Engineer: Which surface of the target, a toxin from Skermanella aerolata, does this 67-residue minibinder cover?

Target sequence: MRYTWDPKKDASNRRDHKMGLAEGIPAYEDPDAFEILDGRMKYPEERWVTYGKIPQGTVLTVVWTELEPDLIKLISVWKANRNEQKRYYLRQP

Starting binder: MTKKEVKMAYRYINRPLLRILYLLKRARAESKSKSKKSKKLSKLIRIVEFLLQVDSDSFYEAVKALV

In silico complex, binder last:
Amino acid sequence: MRYTWDPKKDASNRRDHKMGLAEGIPAYEDPDAFEILDGRMKYPEERWVTYGKIPQGTVLTVVWTELEPDLIKLISVWKANRNEQKRYYLRQP
Amino acid sequence: MTKKEVKMAYRYINRPLLRILYLLKRARAESKSKSKKSKKLSKLIRIVEFLLQVDSDSFYEAVKALV
């Protein structure tokens, strides 16, 4: 699996959420991650949301899109809030 | 094949079902409530939701039992 992102989005993510987009990769790769298709489609591309736990134990929310079967574009990454953590642990949208 | 690899494969298999589920729910929301079309869409939605109820651990155990 290959990963890419917009450098401007990476900079804004670091400013807004105190983490880089690449920090979402371990959460995306969590075998027990819970993911949904983002229904807030304001753009023509599909957007996915993955809730995944990193090795440190923190649940992250990762917003991404598929550019190719083996290429993922990371859009936003942040620490999951209580409701987002519930989606991960309860396997519920 | 490792447990991790099987569970990751399960995520890939589920993505088309999640796309179908999204499209079915969108079509139902755009249809007239209690119409014949809305009722058919509700039946299809229940079928897709049933297929998505299998968790990754259950999927792994099923695959392990076949090999």

Analyst: An acidic patch with exposed hydrophobic side chains, including the target's Pro31, Asp32, Glu35, Leu37, Glu46 and Trp48. The binder's first helix lies across it. All structures and outcomes here are computational predictions, judged at the interface, not measurements. Each design makes substitutions in the parent sequence, meaning the best binder so far, and is compared with it.

Engineer: Would K7M, R15L and L18Y disrupt binding?

Analyst: Yes, predicted binding is badly disrupted, and no reliable complex emerges. In the parent sequence, Lys7 forms a salt bridge with target Asp32, Arg15 forms one with target Glu35, and Leu18 rests on target Trp48. Removing both charges plausibly hurts, though the tyrosine's effect can't be separated.

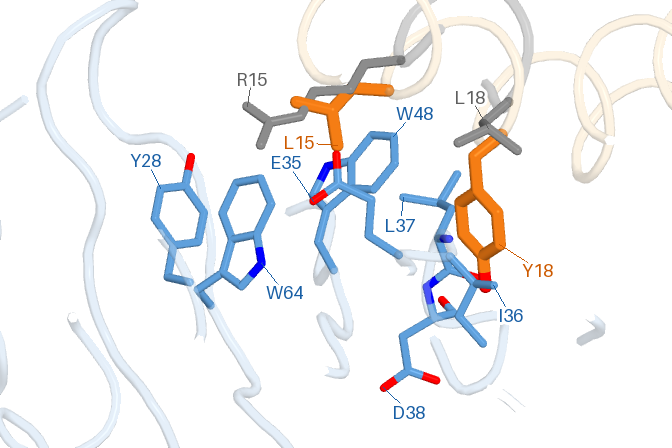
L18Y and R15L laid onto the parent's pose near target Glu35 and Trp48, with old side chains gray, new ones orange and target residues blue. The close-ups each come from a single predicted structure, whose polar contacts are dashed; a bond that most other predictions lack is treated as absent in the text.

Engineer: With K7Q and L18F, does the binder become less sticky?

Analyst: Yes, far less sticky in the prediction, which can't place it with confidence. Glutamine lacks the charge that pairs with target Asp32, and phenylalanine may be too bulky beside target Trp48.

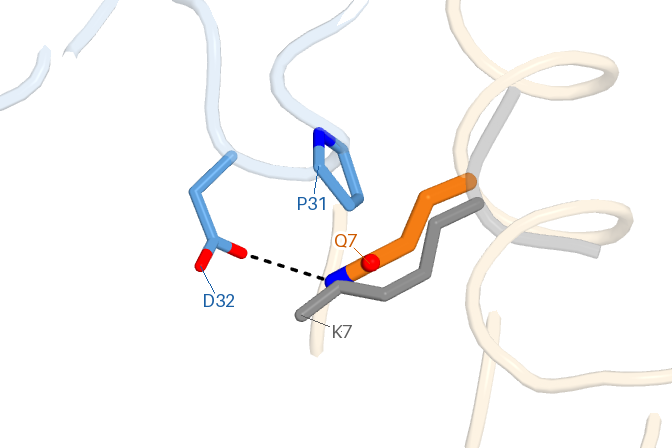
K7Q beside target Pro31 and Asp32.

Engineer: How do R11K and R15N look for binding?

Analyst: Poor; modelled binding deteriorates sharply, leaving the arrangement uncertain. Both original arginines pair with target Glu35, and Arg15 also lies against target Trp48 and Trp64. A short, neutral asparagine probably can't cover that ground, while lysine at least keeps its charge.

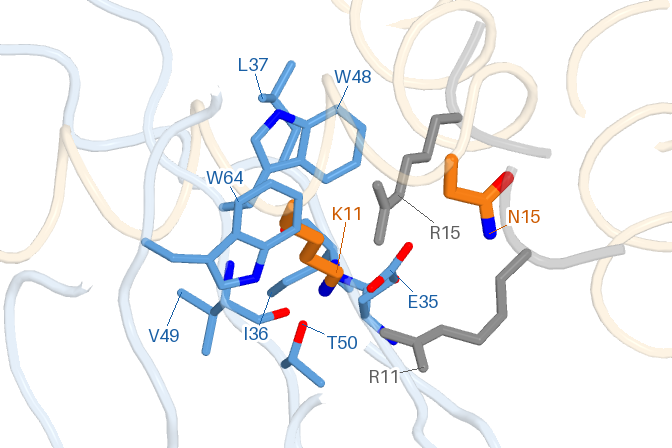
R11K and R15N laid onto the parent's pose near target Glu35, Trp48 and Trp64.

Engineer: Do L18I and R19V represent an improvement?

Analyst: No; predicted binding is about the same, so the parent sequence stays. Val19 still touches target Trp48 but loses arginine's salt bridge to target Glu46. Ile18 reaches target Leu37 as well as Trp48, which may offset the loss.

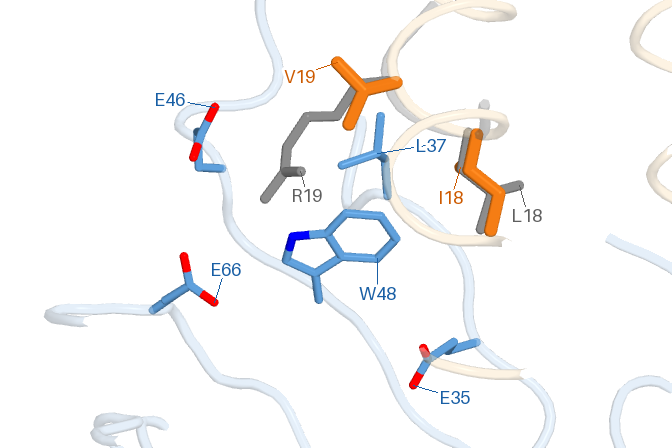
R19V and L18I beside target Leu37, Glu46 and Trp48.

Engineer: So if I introduce K7R and R15A, does binding go down?

Analyst: Yes, it is predicted to drop steeply, with no dependable complex. Position 7 stays positive, so I suspect the alanine, which can't supply Arg15's salt bridge or its hydrogen bond to target Tyr28.

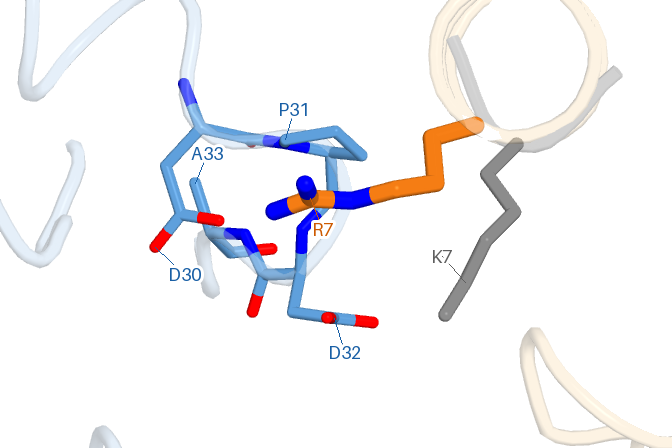
K7R laid onto the parent's pose near target Pro31 and Asp32.

Engineer: Would Y12K, L18Q and Q53Y disrupt binding?

Analyst: No, they enhance predicted binding, and this becomes the parent sequence. Gln18 keeps leucine's contact with target Trp48, adds target Ile36, and hydrogen-bonds to the backbone of target Glu35 and Leu37. An amide can both donate and accept hydrogen bonds, which suits an exposed strand. On the binder's second helix, Tyr53 reaches target Phe34 and Pro93, where glutamine made no lasting contact. Position 12 goes from grazing the target to no steady contact. The credit can't be divided among them.

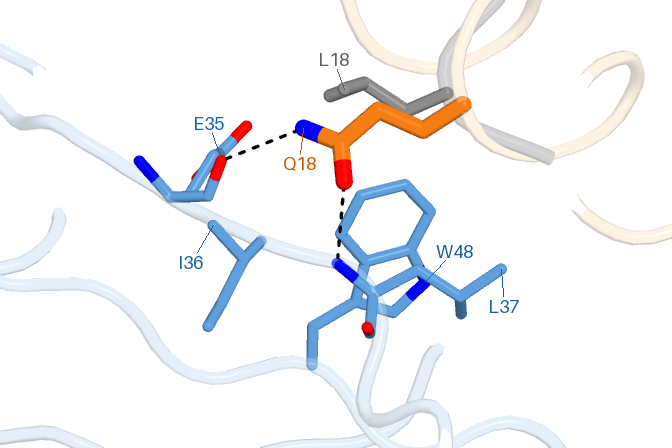
L18Q beside target Glu35, Ile36, Leu37 and Trp48.

Engineer: With R19A and Y22W, is the binder less sticky?

Analyst: Yes, much less sticky as modelled, and its placement is unresolved. Alanine gives up Arg19's reach to target Glu46 and Trp48. Since the valine design manages without that salt bridge, lost packing may matter more, or tryptophan may fit poorly where Tyr22 meets target Leu37 and Met41.

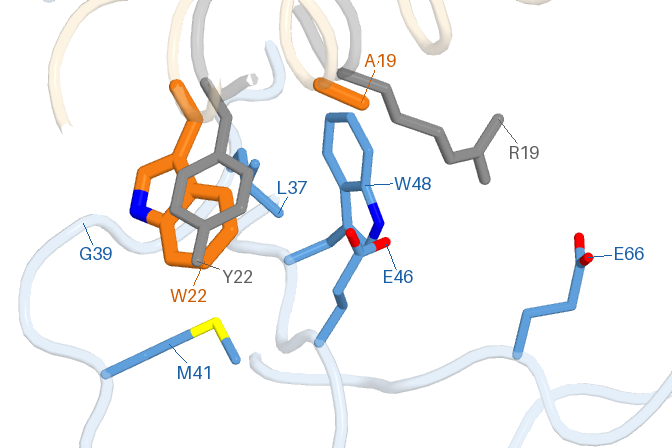
R19A and Y22W beside target Leu37, Met41, Glu46 and Trp48.

Engineer: How do Q18L, Y22W and Y53A look?

Analyst: Poor; computed binding deteriorates. Leu18 loses the backbone hydrogen bonds, and Ala53 no longer reaches target Phe34 or Pro93. Trp22 stays on target Leu37, trading target Met41 for Gly39. The binder's Asp57 also sits near target Asp32, a possible repulsion.

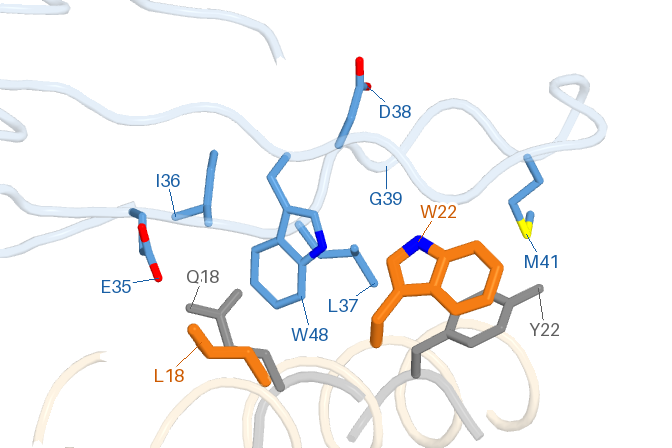
Q18L and Y22W beside target Glu35, Leu37, Gly39 and Trp48.

Engineer: Is the design with Q18R and R19E an improvement?

Analyst: No, a large predicted regression, without a trustworthy structure. Glu19 puts a negative charge where arginine paired with target Glu46, and Arg18 probably can't reproduce glutamine's fit against the strand.

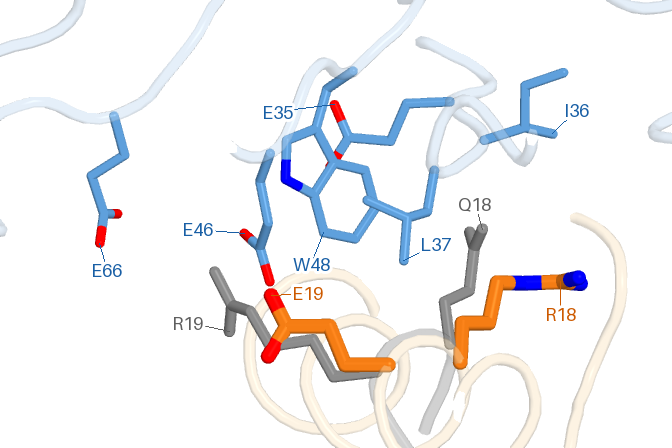
Q18R and R19E laid onto the parent's pose near target Leu37, Glu46 and Trp48.

Engineer: If I introduce K7E and R19F, does binding go down?

Analyst: Yes, it falls heavily in the prediction, and no clear binding mode remains. Both substitutions remove salt-bridge partners, for target Asp32 and Glu46 respectively, and the new glutamate may repel that aspartate.

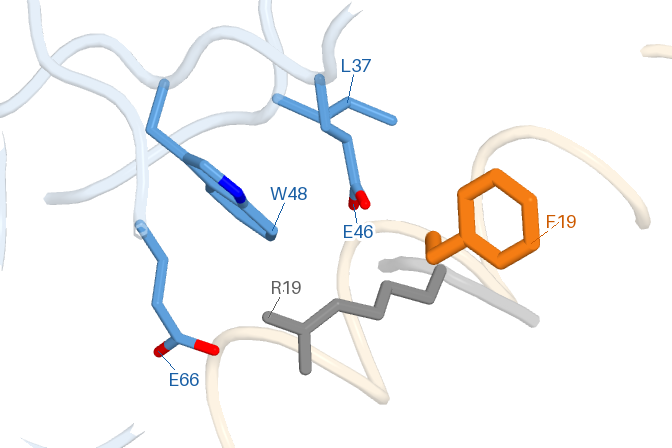
R19F beside target Leu37, Glu46, Trp48 and Glu66.

Engineer: Would R11K and Q18M disrupt binding?

Analyst: Yes, modelled binding is severely disrupted. Lys11 keeps arginine's hydrogen bonds to the backbone of target Tyr28 and Asp30, and its salt bridge to target Glu35. Met18 lies against target Glu35, Ile36 and Trp48 but loses glutamine's hydrogen bonds. That loss is the likelier cause, suggesting that packing alone can't replace the amide.

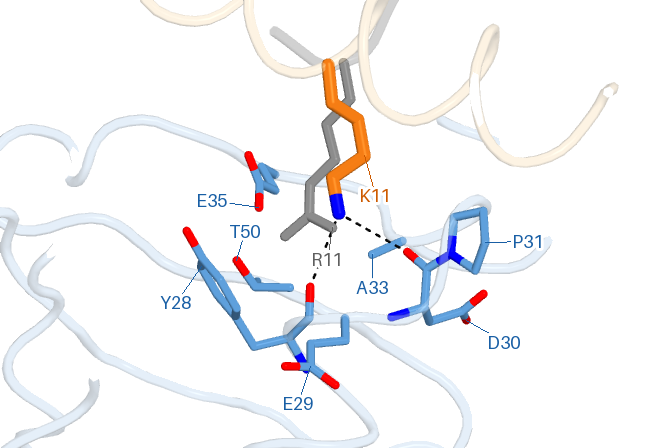
R11K beside target Tyr28, Asp30 and Glu35.

Engineer: With N14R and P16D, does the binder become less sticky?

Analyst: No, it is predicted to become stickier, and both carry forward. Arg14 just brushes target Phe34 and Glu35, where asparagine had no steady contact, and position 16 has none before or after. Elsewhere, Gln18 gains packing against target Leu37 and Arg19 a salt bridge to target Glu66, though Tyr53 leaves target Phe34. Removing a proline may regularize the helix, and arginine suits the acidic surface, but neither effect is isolated.

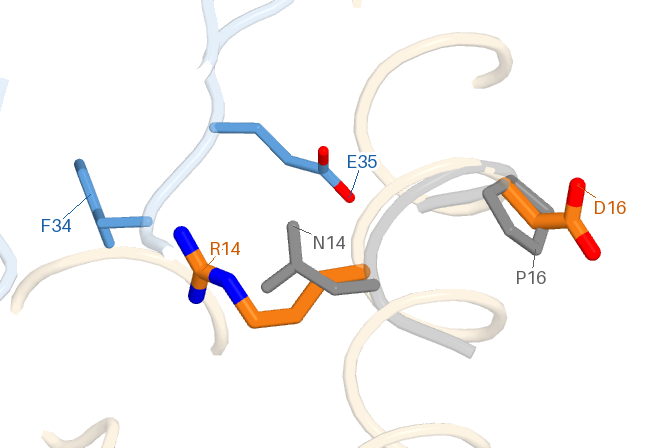
N14R and P16D with target Phe34 and Glu35.

Engineer: How do R11K and V48A look for binding?

Analyst: Promising: predicted binding improves, giving a new parent sequence. Lys11 keeps the backbone hydrogen bonds to target Tyr28 and Asp30 and settles against target Pro31, but loses the salt bridge to target Glu35. Arg14 now hydrogen-bonds to that glutamate's backbone. The binder's position 48 makes no steady target contact either way, so any effect there is probably indirect. This strengthens the suspicion that methionine explains the loss with R11K and Q18M.

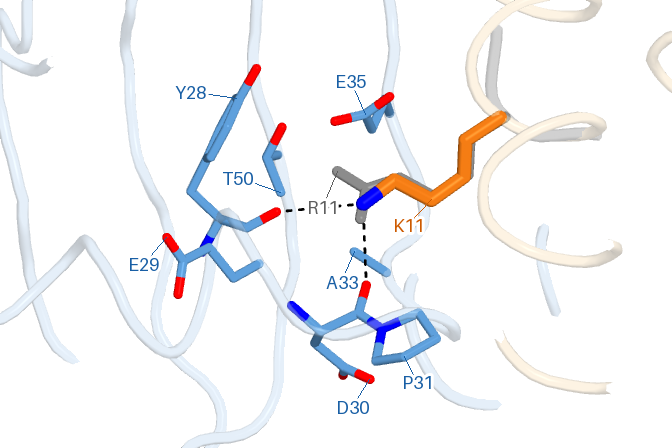
R11K beside target Tyr28, Asp30, Pro31 and Glu35.

Engineer: Do Y22L and Y53A represent an improvement?

Analyst: No, a regression in computed binding. Leu22 still touches target Leu37 and adds target Gly39, while Ala53 loses target Pro93. Arg14's hydrogen bond and Lys11's contact with target Pro31 also disappear. Both designs containing Y53A fare worse, but both also change position 22.

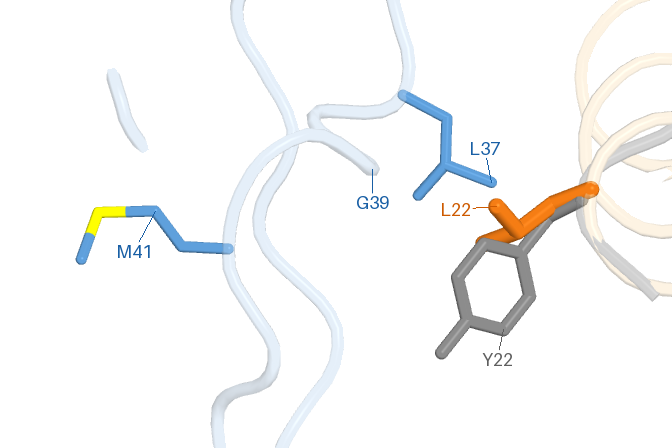
Y22L beside target Leu37, Gly39 and Met41.

Engineer: So with K11N, Q18L and Y53F, does binding go down?

Analyst: Yes, predicted binding drops a long way. Asn11 hydrogen-bonds to the backbone of target Pro31 instead of Tyr28 and Asp30. Leu18 retains only target Trp48, and Phe53 loses target Pro93. With three contact sites altered, the damage may be cumulative.

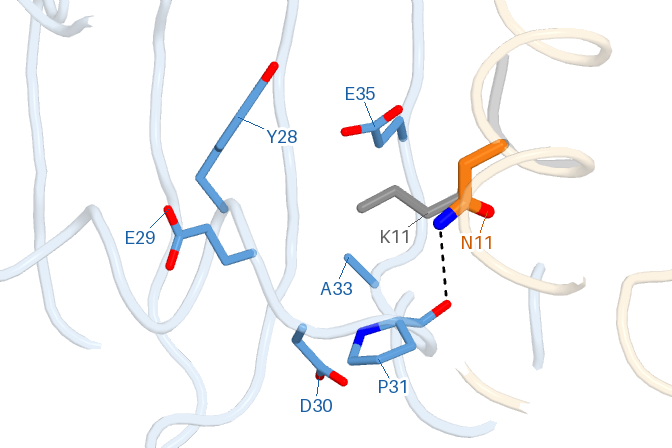
K11N beside target Tyr28, Asp30 and Pro31.

Engineer: Would K7E, R15K and Q18E disrupt binding?

Analyst: Yes, the predicted disruption is severe, with no convincing complex. Glutamates replace residues that face target Asp32 and Glu35, so repulsion is likely. Lys15 stays positive but lacks arginine's flat guanidinium group, which suits aromatic neighbours.

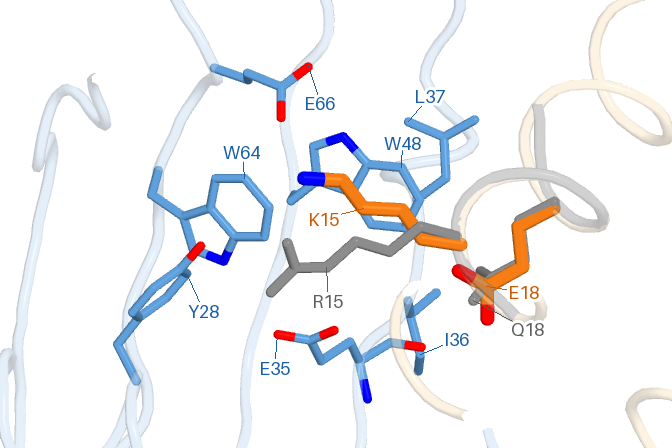
R15K and Q18E laid onto the parent's pose near target Tyr28, Glu35 and Trp48.

Engineer: With K11E and Y53W, is the binder less sticky?

Analyst: Yes, it is expected to be far less sticky, and its position is uncertain. Glutamate can't donate the hydrogen bonds that Lys11 gives the target backbone. Whether tryptophan fits beside target Pro93 remains unknown.

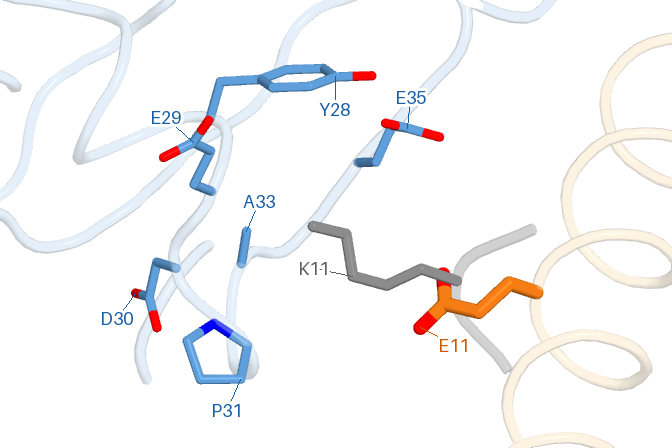
K11E beside target Tyr28, Asp30 and Glu35.

Engineer: How do K11A and R15Y look?

Analyst: Poor; modelled binding deteriorates greatly, with no reliable placement. Alanine can't reach the backbone of target Tyr28 and Asp30. Tyrosine might pack against the target's tryptophans, but it offers no charge for target Glu35.

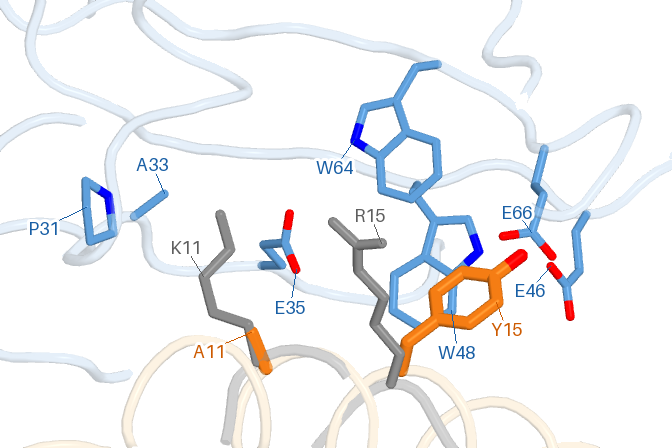
R15Y and K11A laid onto the parent's pose near target Pro31, Glu35 and Trp48.

Engineer: Is the design with M8S and R15Q an improvement?

Analyst: No, a large regression in predicted binding. Gln15 hydrogen-bonds to target Glu35 and touches target Trp48, but the salt bridge and the contacts with target Tyr28 and Trp64 are gone. Ser8 loses methionine's contact with target Pro31, and Lys4 and Lys7 also come off that proline. Either substitution could contribute.

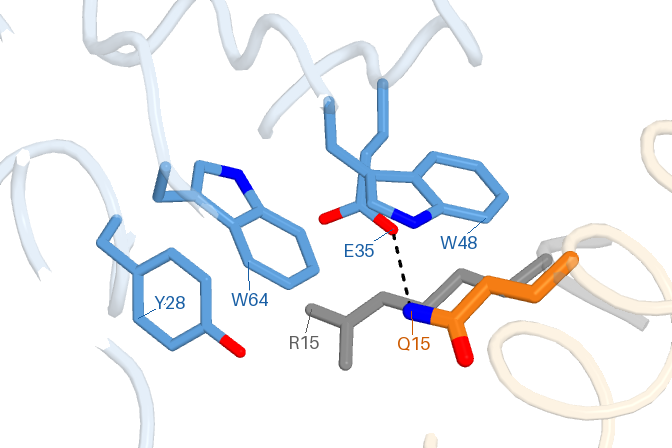
R15Q beside target Tyr28, Glu35, Trp48 and Trp64.

Engineer: Which design is best overall?

Analyst: The one carrying R11K, Y12K, N14R, P16D, L18Q, V48A and Q53Y. It is predicted to bind far better than the start, with a confidently modelled interface.

Final binder: MTKKEVKMAYKKIRRDLQRILYLLKRARAESKSKSKKSKKLSKLIRIAEFLLYVDSDSFYEAVKALV

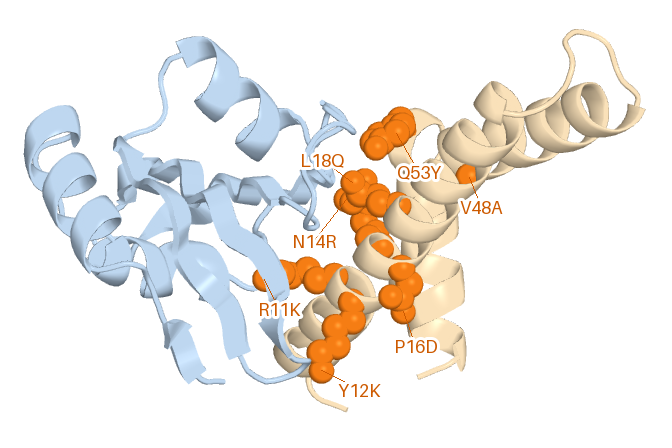
The whole final complex, with the target pale blue, the binder pale orange and side chains that differ from the start as orange spheres.

Engineer: What does this target want from a binder?

Analyst: The predictions favor a positively charged helix face that also hydrogen-bonds to the target's backbone. At its centre, Arg15 pairs with target Glu35 amid target Tyr28, Trp48 and Trp64, and Gln18 bonds to the strand at target Glu35 and Leu37. Position 11 suits a long, positive donor, lysine or arginine, for the backbone of target Tyr28 and Asp30.

Around these, Lys7 pairs with target Asp32, Arg19 pairs with target Glu46 and Glu66, and Arg14 adds a backbone hydrogen bond. Position 19 has some latitude, since valine is tolerated alongside L18I. Packing comes from Lys4 and Met8 on target Pro31, Tyr22 on target Leu37, and Tyr53 on target Pro93.

The predictions disfavor acidic residues at binder positions 7, 11, 18 and 19, every replacement tried for Arg15 or Lys7, and giving up the amide at 18. Because the substitutions always come in groups, each single-position preference remains an inference.